# Mutating an antibody Fv against a DUF551 domain-containing protein

The target is a DUF551 domain-containing protein. Its binding site spans strands and neighboring loops, mixing hydrophobic and charged side chains.

Target sequence: MINRIKLEHILEYARQQRHIGQHCKIPPGDMVEIMEIAMRKAGNSPVTPDGWISCSERMPEKYDFDIWVFSPSRGVLDGLQWDGSMFTDDEYQFVIHDATHWMRKVYPAAPQQDGE

Starting antibody Fv: VH: QVQLVESGGGVVRPGRSLRLSCAASGFTFSSRDMNWVRQAPGKGLEWVAYISKDGSEKYYRDSVKGRFTISRDDSKNTLYLQMNSLRTEDTAVYYCARDATGKIVFAGANVIINVWGLGTTVTVSS VL: DIVMTQSPLSLSVTPGEPASISCRSSQSLVNDFGNNFLDWYLQKPGHSPQLLIYLASDRLSGVPDRFSGSGSGTEYTLKISRVEAEDVGVYYCMQNSQWPPTFGQGTKLEIK

Modelled complex:
Amino acid sequence: MINRIKLEHILEYARQQRHIGQHCKIPPGDMVEIMEIAMRKAGNSPVTPDGWISCSERMPEKYDFDIWVFSPSRGVLDGLQWDGSMFTDDEYQFVIHDATHWMRKVYPAAPQQDGE
Amino acid sequence: QVQLVESGGGVVRPGRSLRLSCAASGFTFSSRDMNWVRQAPGKGLEWVAYISKDGSEKYYRDSVKGRFTISRDDSKNTLYLQMNSLRTEDTAVYYCARDATGKIVFAGANVIINVWGLGTTVTVSS
Amino acid sequence: DIVMTQSPLSLSVTPGEPASISCRSSQSLVNDFGNNFLDWYLQKPGHSPQLLIYLASDRLSGVPDRFSGSGSGTEYTLKISRVEAEDVGVYYCMQNSQWPPTFGQGTKLEIK
Repeated sequence: MINRIKLEHILEYARQQRHIGQHCKIPPGDMVEIMEIAMRKAGNSPVTPDGWISCSERMPEKYDFDIWVFSPSRGVLDGLQWDGSMFTDDEYQFVIHDATHWMRKVYPAAPQQDGE
Repeated sequence: QVQLVESGGGVVRPGRSLRLSCAASGFTFSSRDMNWVRQAPGKGLEWVAYISKDGSEKYYRDSVKGRFTISRDDSKNTLYLQMNSLRTEDTAVYYCARDATGKIVFAGANVIINVWGLGTTVTVSS
Repeated sequence: DIVMTQSPLSLSVTPGEPASISCRSSQSLVNDFGNNFLDWYLQKPGHSPQLLIYLASDRLSGVPDRFSGSGSGTEYTLKISRVEAEDVGVYYCMQNSQWPPTFGQGTKLEIK
């Protein structure tokens, strides 16, 4: 389980890696936990994230690109849809065969604005 | 049909400027990260610049930083490369290049180019 | 910058025979998930480049299964199980592990 101190260290590490243009080396279990925490703590959004949904329990709605997809071999993937038979992009160029979970994207609320 | 068509290339003297355009069609332009890649005559491929789909992130190869500016206008489905202070080593065919989707979140450069334009030729000579 | 070194720089292959192209990086291209941030491109004579393989081993849809990629860390290989006339051109590896993305020098494939 990630505590606040570990989460703060991971955030600083990710900021440094972004600054120097390198990928982040975050263990899969930590990545999943970070995404779950982020979904629960989404700012002013009224939508509560459902968390990761197992593909063995249910699939997302067809043709919906507003999802995160988890692949054990790749990590968290952006820009895919479920078409009824596969997870793929809008041009069927990139197919993910080992997706195990998906989640609806929850966008953080806009920063608090004057007059809110 | 997905297509990228570059324009704005030409022959110029060192120190001058050119602006390249890339007209995109057949896909949702605003959903894709974009790049410029160049190829000098008889040479290999060389990545030049990147812009994210929302325009918030831009990266350049060191040799063009401060001289080149990548930009996009999603209302016109057009990618641009403003090239200032051109040098003879900038002589190349310039390709407009579209990134894939389905990319790994929080991963380095993660540039995967699945559509290439036709190219436009830039010649910088004295 | 990560330096990408291809070998051989040129090869001639009899139609129907296999071909193998190597690509070596100056730094590891692998992340903690085991992803290898290495792509393969083909530039046919007179054409723009095209993507063949991404993440070292994943074929782009529509690429013939005679093309396969393998490798991890700093050493990668593109194999063509049976070379055909349409496979002629220059093959480039490209790392996308860190900015700036960098290409190898290219490997020219010709038919004997």

Residues are numbered sequentially along each chain, rather than by an antibody scheme. All structures and binding outcomes here are computed predictions, with nothing measured in the lab. Each mutant is built from and compared with the incumbent, the best design so far.

## Light-chain asparagine 31 to glutamine

How would you describe this mutation's impact on binding? Negligible, the prediction suggests. In CDR-L1, Asn31 only grazes target His23, and the longer Gln31 finds no steady partner. Packing against target Pro28 and Met31 also lapses. The starting design remains the incumbent.

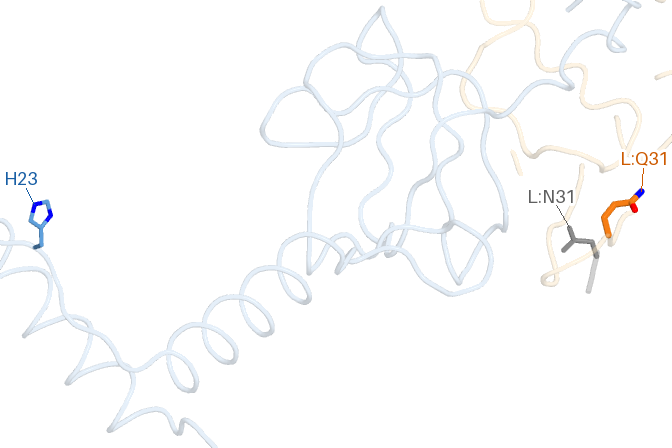
Light-chain asparagine 31 to glutamine near target His23, with the old side chain gray, the new one orange and target residues blue. These views use one predicted model apiece and draw its polar contacts as dashes; the discussion ignores those that don't recur across predictions.

## Heavy-chain glutamate 57 to tyrosine, arginine 98 to tyrosine and alanine 100 to tryptophan; light-chain aspartate 32 to tyrosine

How does this mutant fare against the incumbent? It is predicted to fare worse and is set aside. In the incumbent, heavy-chain Arg98 forms a salt bridge with target Glu91, and heavy-chain Ala100 rests against target Phe94; the other two positions make little contact. Lost charge pairing or crowding could hurt, but the mutant cannot be placed reliably, and no single mutation can be blamed.

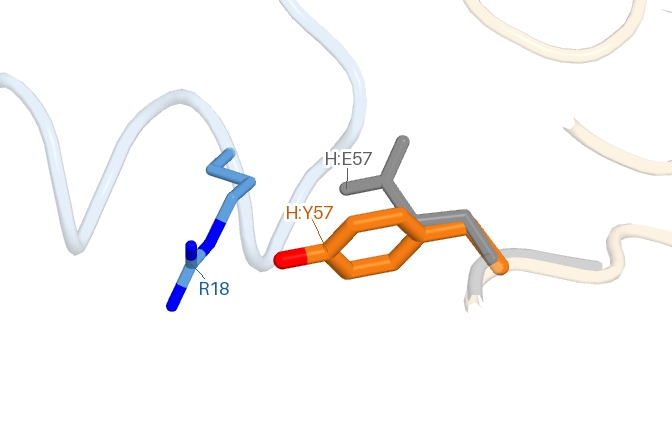
Heavy-chain glutamate 57 to tyrosine near target Arg18, with the mutant overlaid on the earlier pose.

## Heavy-chain asparagine 114 to aspartate

What does this mutation do to affinity? It leaves predicted affinity about unchanged, so the incumbent stays. Both CDR-H3 residues lie against target Phe94. Aspartate brings a like charge near target Glu91, a cost perhaps offset by new contacts elsewhere with target Ser73 and Asp89.

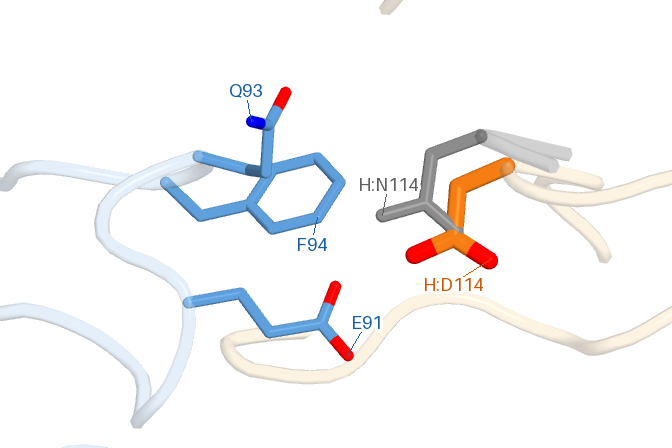
Heavy-chain asparagine 114 to aspartate, with target Glu91, Gln93 and Phe94.

## Heavy-chain glycine 102 to phenylalanine

Up, down or flat: where does binding go? Up, as modelled. Gly102 in CDR-H3 makes a backbone hydrogen bond with target Asp78, whereas Phe102 nestles against target Leu77, Leu80, Phe94 and Ile96. Covering this hydrophobic patch probably outweighs losing both that bond and the salt bridge from heavy-chain Lys53 to target Asp78. This mutant becomes the incumbent.

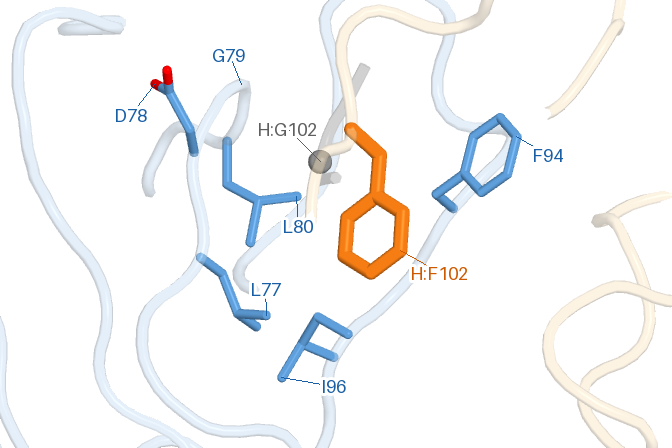
Heavy-chain glycine 102 to phenylalanine, with target Leu77, Asp78, Leu80, Phe94 and Ile96.

## Heavy-chain phenylalanine 102 to tryptophan

What impact does a larger ring have on binding? A negative one, by prediction. Trp102 still meets target Leu77, Leu80 and Phe94 but trades Ile96 for Gly79, while heavy-chain Thr101 loses its hydrogen bond to that glycine. The indole seems to fit the patch less well, and Phe102 stays.

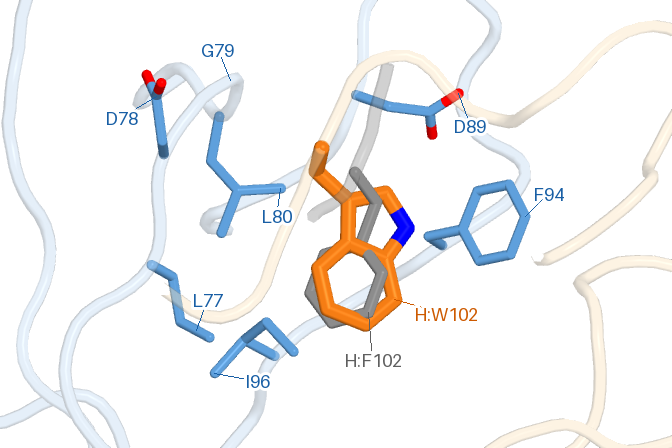
Heavy-chain phenylalanine 102 to tryptophan, with target Leu77, Gly79, Leu80, Phe94 and Ile96.

## Heavy-chain glycine 108 to glutamate

How does this mutant compare with the incumbent? About equally, in the prediction. Gly108 in CDR-H3 only skims target Gly21, Gln22 and His23, and glutamate finds no lasting partner for its charge. Glycine is kept.

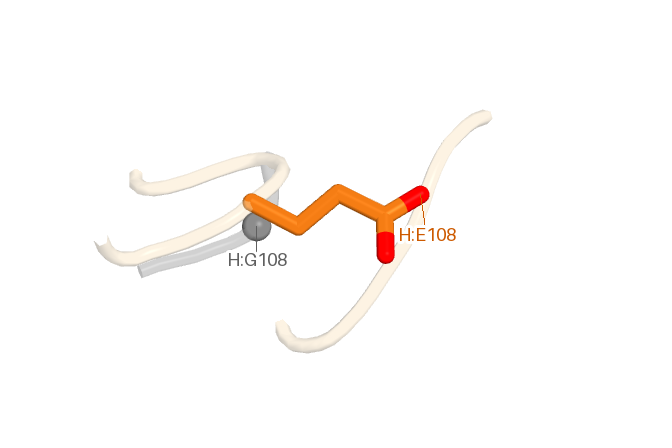
Heavy-chain glycine 108 to glutamate, with the old binder overlaid on the new pose and no target residue close enough to draw.

## Light-chain aspartate 32 to phenylalanine

What happens to affinity? It is expected to stay about the same. Asp32 in CDR-L1 touches target Lys25 and hydrogen-bonds to the backbone of target Ile26. Phenylalanine keeps neither contact, though neighboring light-chain Phe33 now reaches target Met35, possibly compensating. The incumbent stands.

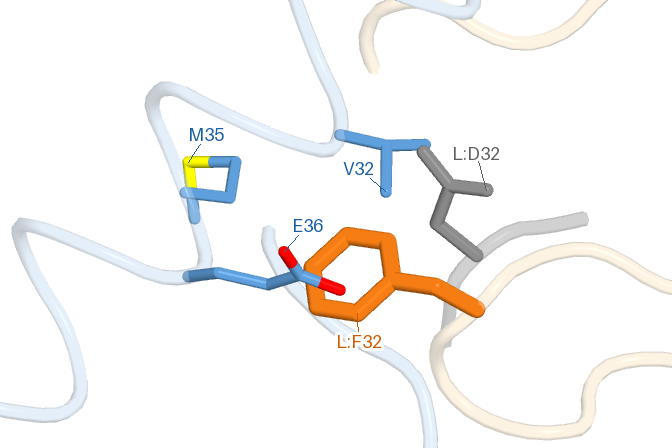
Light-chain aspartate 32 to phenylalanine near target Val32, Met35 and Glu36, with the old binder overlaid on the new pose.

## Light-chain asparagine 31 to aspartate

Is binding up, down or flat? Flat, as computed. Neither residue holds a steady target contact, so this position seems as indifferent to charge as it is to glutamine's extra length. Asn31 stays.

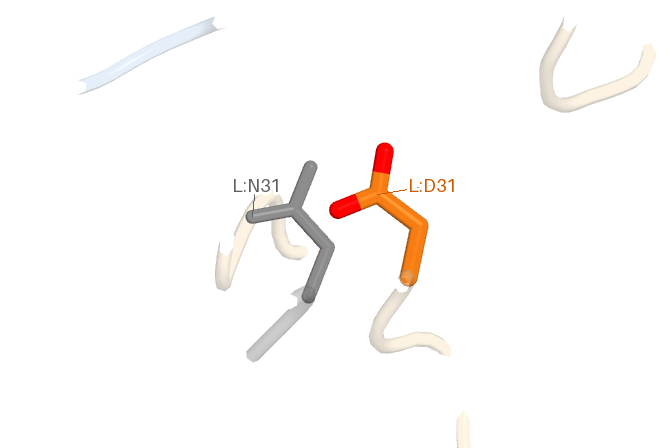
Light-chain asparagine 31 to aspartate, with no target residue close enough to draw.

## Heavy-chain phenylalanine 102 to valine and lysine 103 to histidine; light-chain phenylalanine 37 to leucine and serine 61 to tyrosine

How would you describe the combined impact? Strongly negative for predicted binding, so the incumbent stays. Before mutation, heavy-chain Phe102 covers the hydrophobic patch, heavy-chain Lys103 pairs its backbone with target Asp78, and light-chain Ser61 hydrogen-bonds to target Tyr92 and Gln93. Light-chain Phe37 has no steady contact. Valine may underfill the patch and tyrosine may crowd the target loop, but there is no dependable pose, and the effects cannot be separated.

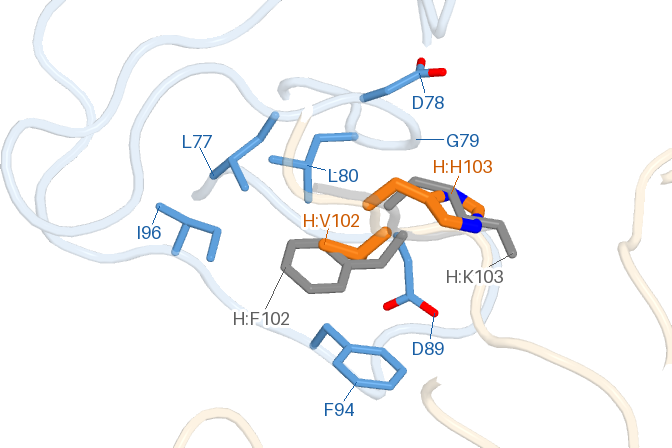
Heavy-chain phenylalanine 102 to valine and lysine 103 to histidine, with target Leu77, Asp78, Leu80, Phe94 and Ile96.

## Heavy-chain glutamate 57 to proline

How does the proline mutant fare? About as well as the incumbent, by prediction. Glu57 in CDR-H2 merely brushes target Arg18, so little seems lost when proline makes no stable contact. Glutamate is retained.

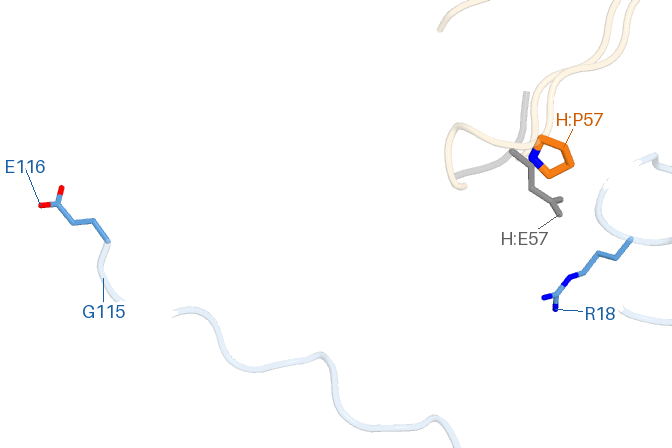
Heavy-chain glutamate 57 to proline, with target Arg18, Gly115 and Glu116.

## Heavy-chain phenylalanine 106 to leucine

What does removing this ring do to affinity? Modelled affinity hardly moves. Phe106 in CDR-H3 leans on target Met31 and Met35 and shares a backbone hydrogen bond with target Cys24. Leucine gives these up, suggesting that they contribute little. The incumbent is unchanged.

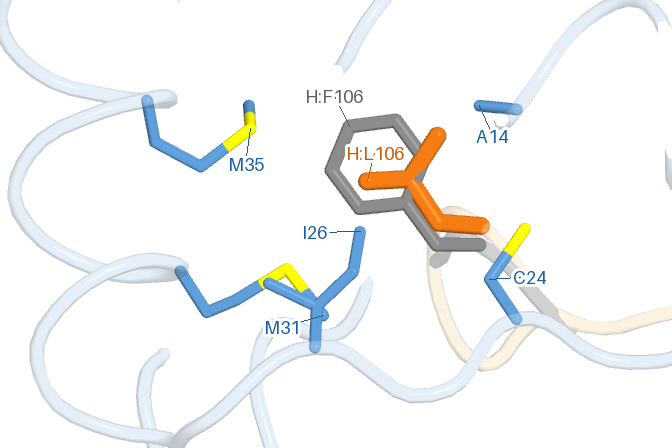
Heavy-chain phenylalanine 106 to leucine, with target Cys24, Met31 and Met35.

## Heavy-chain isoleucine 104 to valine

Does binding go up, go down or stay flat? Up, the prediction says. Ile104 in CDR-H3 presses against target Leu77, while the shorter valine only grazes target Arg74, Val76 and Leu77. The contacts do not explain the gain, though less bulk might help the loop settle against the target strand. Val104 is carried forward.

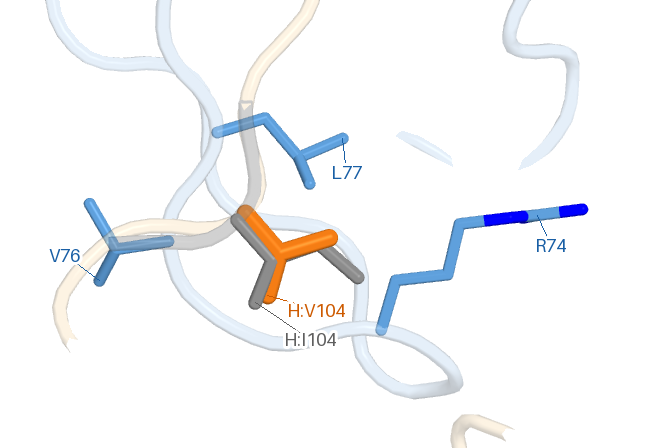
Heavy-chain isoleucine 104 to valine, with target Arg74, Val76 and Leu77.

## Heavy-chain valine 104 to tyrosine

What is tyrosine's impact here? Negative for expected binding. Tyr104 restores packing with target Leu77, and heavy-chain Val105 gains contact with target Asp78, yet neither brings a net benefit. Since valine outranks both isoleucine and tyrosine, this position appears to prefer a compact side chain. Val104 stays.

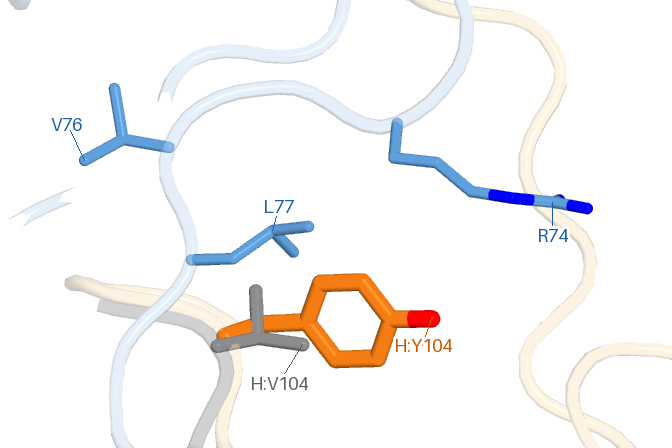
Heavy-chain valine 104 to tyrosine, with target Arg74, Val76 and Leu77.

## Heavy-chain glycine 108 to aspartate and isoleucine 112 to arginine; light-chain glutamine 27 to arginine and serine 61 to threonine

How does this combination fare against the incumbent? Better, as predicted, and all four mutations are carried forward. Light-chain Thr61 in CDR-L2 keeps serine's contacts and adds a hydrogen bond to the backbone of target Gln93. Heavy-chain Arg112 lies against target Phe94, as isoleucine does, while heavy-chain Asp108 and light-chain Arg27 have no steady target partners. The gain cannot be assigned to any one mutation.

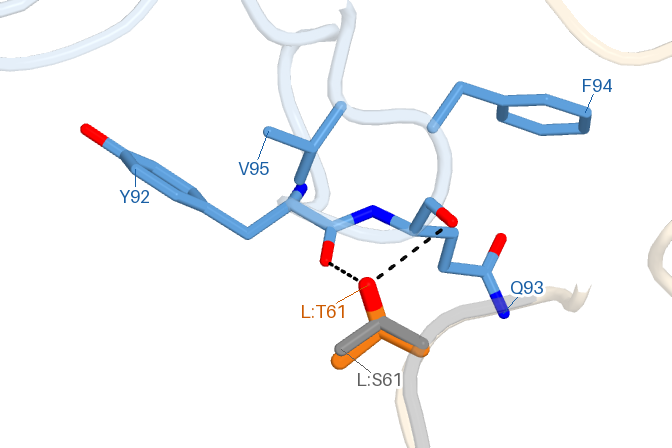
Light-chain serine 61 to threonine near target Tyr92, Gln93, Phe94 and Val95, with the old binder overlaid on the new pose.

## Light-chain asparagine 35 to arginine

What does arginine do to affinity? It leaves computed affinity much the same. Asn35 in CDR-L1 touches target Arg74 and hydrogen-bonds to its backbone. Arginine keeps only the packing, and the pose shifts, perhaps accommodating the longer, like-charged side chain. Asn35 is kept.

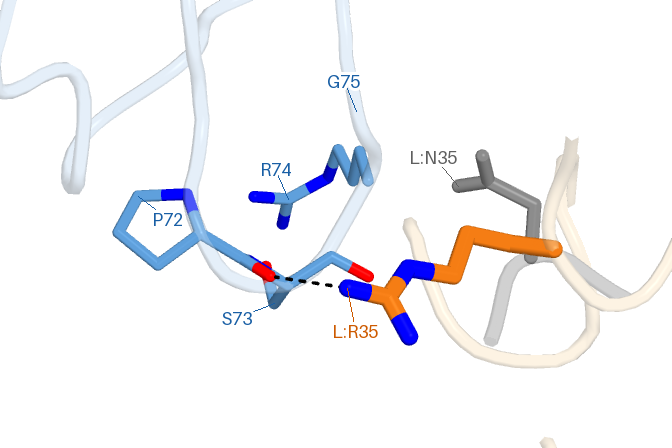
Light-chain asparagine 35 to arginine near target Pro72, Ser73, Arg74 and Gly75, with the old binder overlaid on the new pose.

## Light-chain threonine 61 to serine

Up, down or flat: how does this reversion affect binding? Flat, in the model. Serine keeps the backbone pairing and packing with target Gln93 but loses the other hydrogen bonds to target Tyr92 and Gln93. Threonine alone is therefore unlikely to explain the earlier combination's gain. The incumbent keeps Thr61.

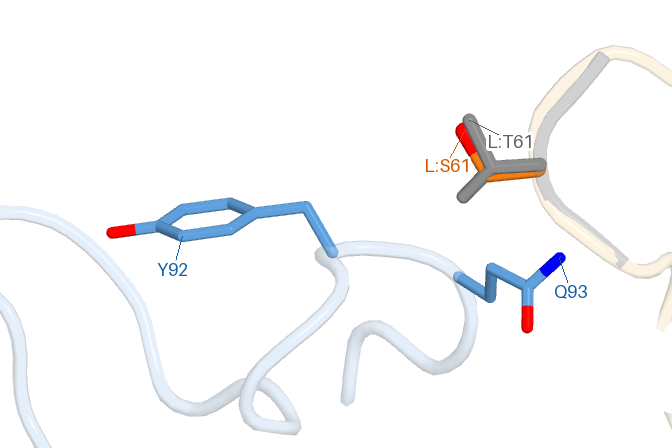
Light-chain threonine 61 to serine near target Tyr92 and Gln93, with the old binder overlaid on the new pose.

## What this target wants from a binder

The best design overall carries heavy-chain Phe102, Val104, Asp108 and Arg112 with light-chain Arg27 and Thr61. Its predicted binding is far better than the starting design's, and its interface is modelled with moderate confidence.

Final antibody Fv: VH: QVQLVESGGGVVRPGRSLRLSCAASGFTFSSRDMNWVRQAPGKGLEWVAYISKDGSEKYYRDSVKGRFTISRDDSKNTLYLQMNSLRTEDTAVYYCARDATFKVVFADANVRINVWGLGTTVTVSS VL: DIVMTQSPLSLSVTPGEPASISCRSSRSLVNDFGNNFLDWYLQKPGHSPQLLIYLASDRLTGVPDRFSGSGSGTEYTLKISRVEAEDVGVYYCMQNSQWPPTFGQGTKLEIK

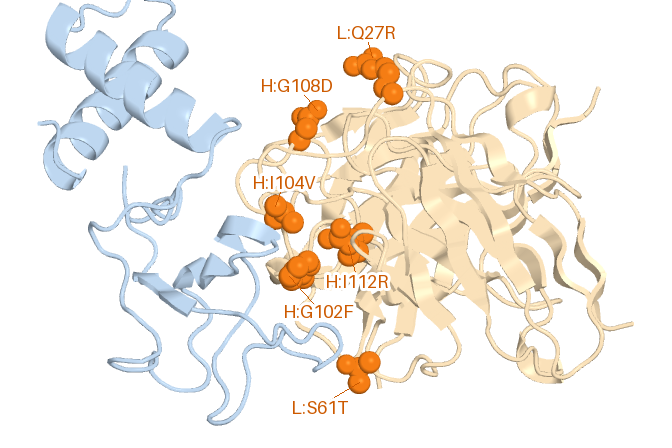
The whole final complex, with the target pale blue, the binder pale orange and side chains that differ from the start as orange spheres.

The predictions favor a CDR-H3 that places phenylalanine at heavy-chain 102 against target Leu77, Leu80, Phe94 and Ile96, with a compact valine at heavy-chain 104. Flanking that valine, Lys103 and Val105 pair their backbones with target Asp78 and Val76.

Around this core, the favored model has heavy-chain Arg32 and Arg98 facing the acidic loop at target Asp90 and Glu91, and light-chain Asp58 pairing with target Arg74. Heavy-chain Ala100 and light-chain Tyr54 and Leu60 help enclose target Phe94, while either serine or threonine suits light-chain 61 beside target Gln93.

The predictions disfavor glycine or tryptophan at heavy-chain 102 and extra bulk at heavy-chain 104. Large aromatics at heavy-chain 98 and 100 or light-chain 61 are suspect, though tested only in combinations. Single mutations at light-chain 31, 32 and 35 and heavy-chain 57, 106, 108 and 114 make little predicted difference.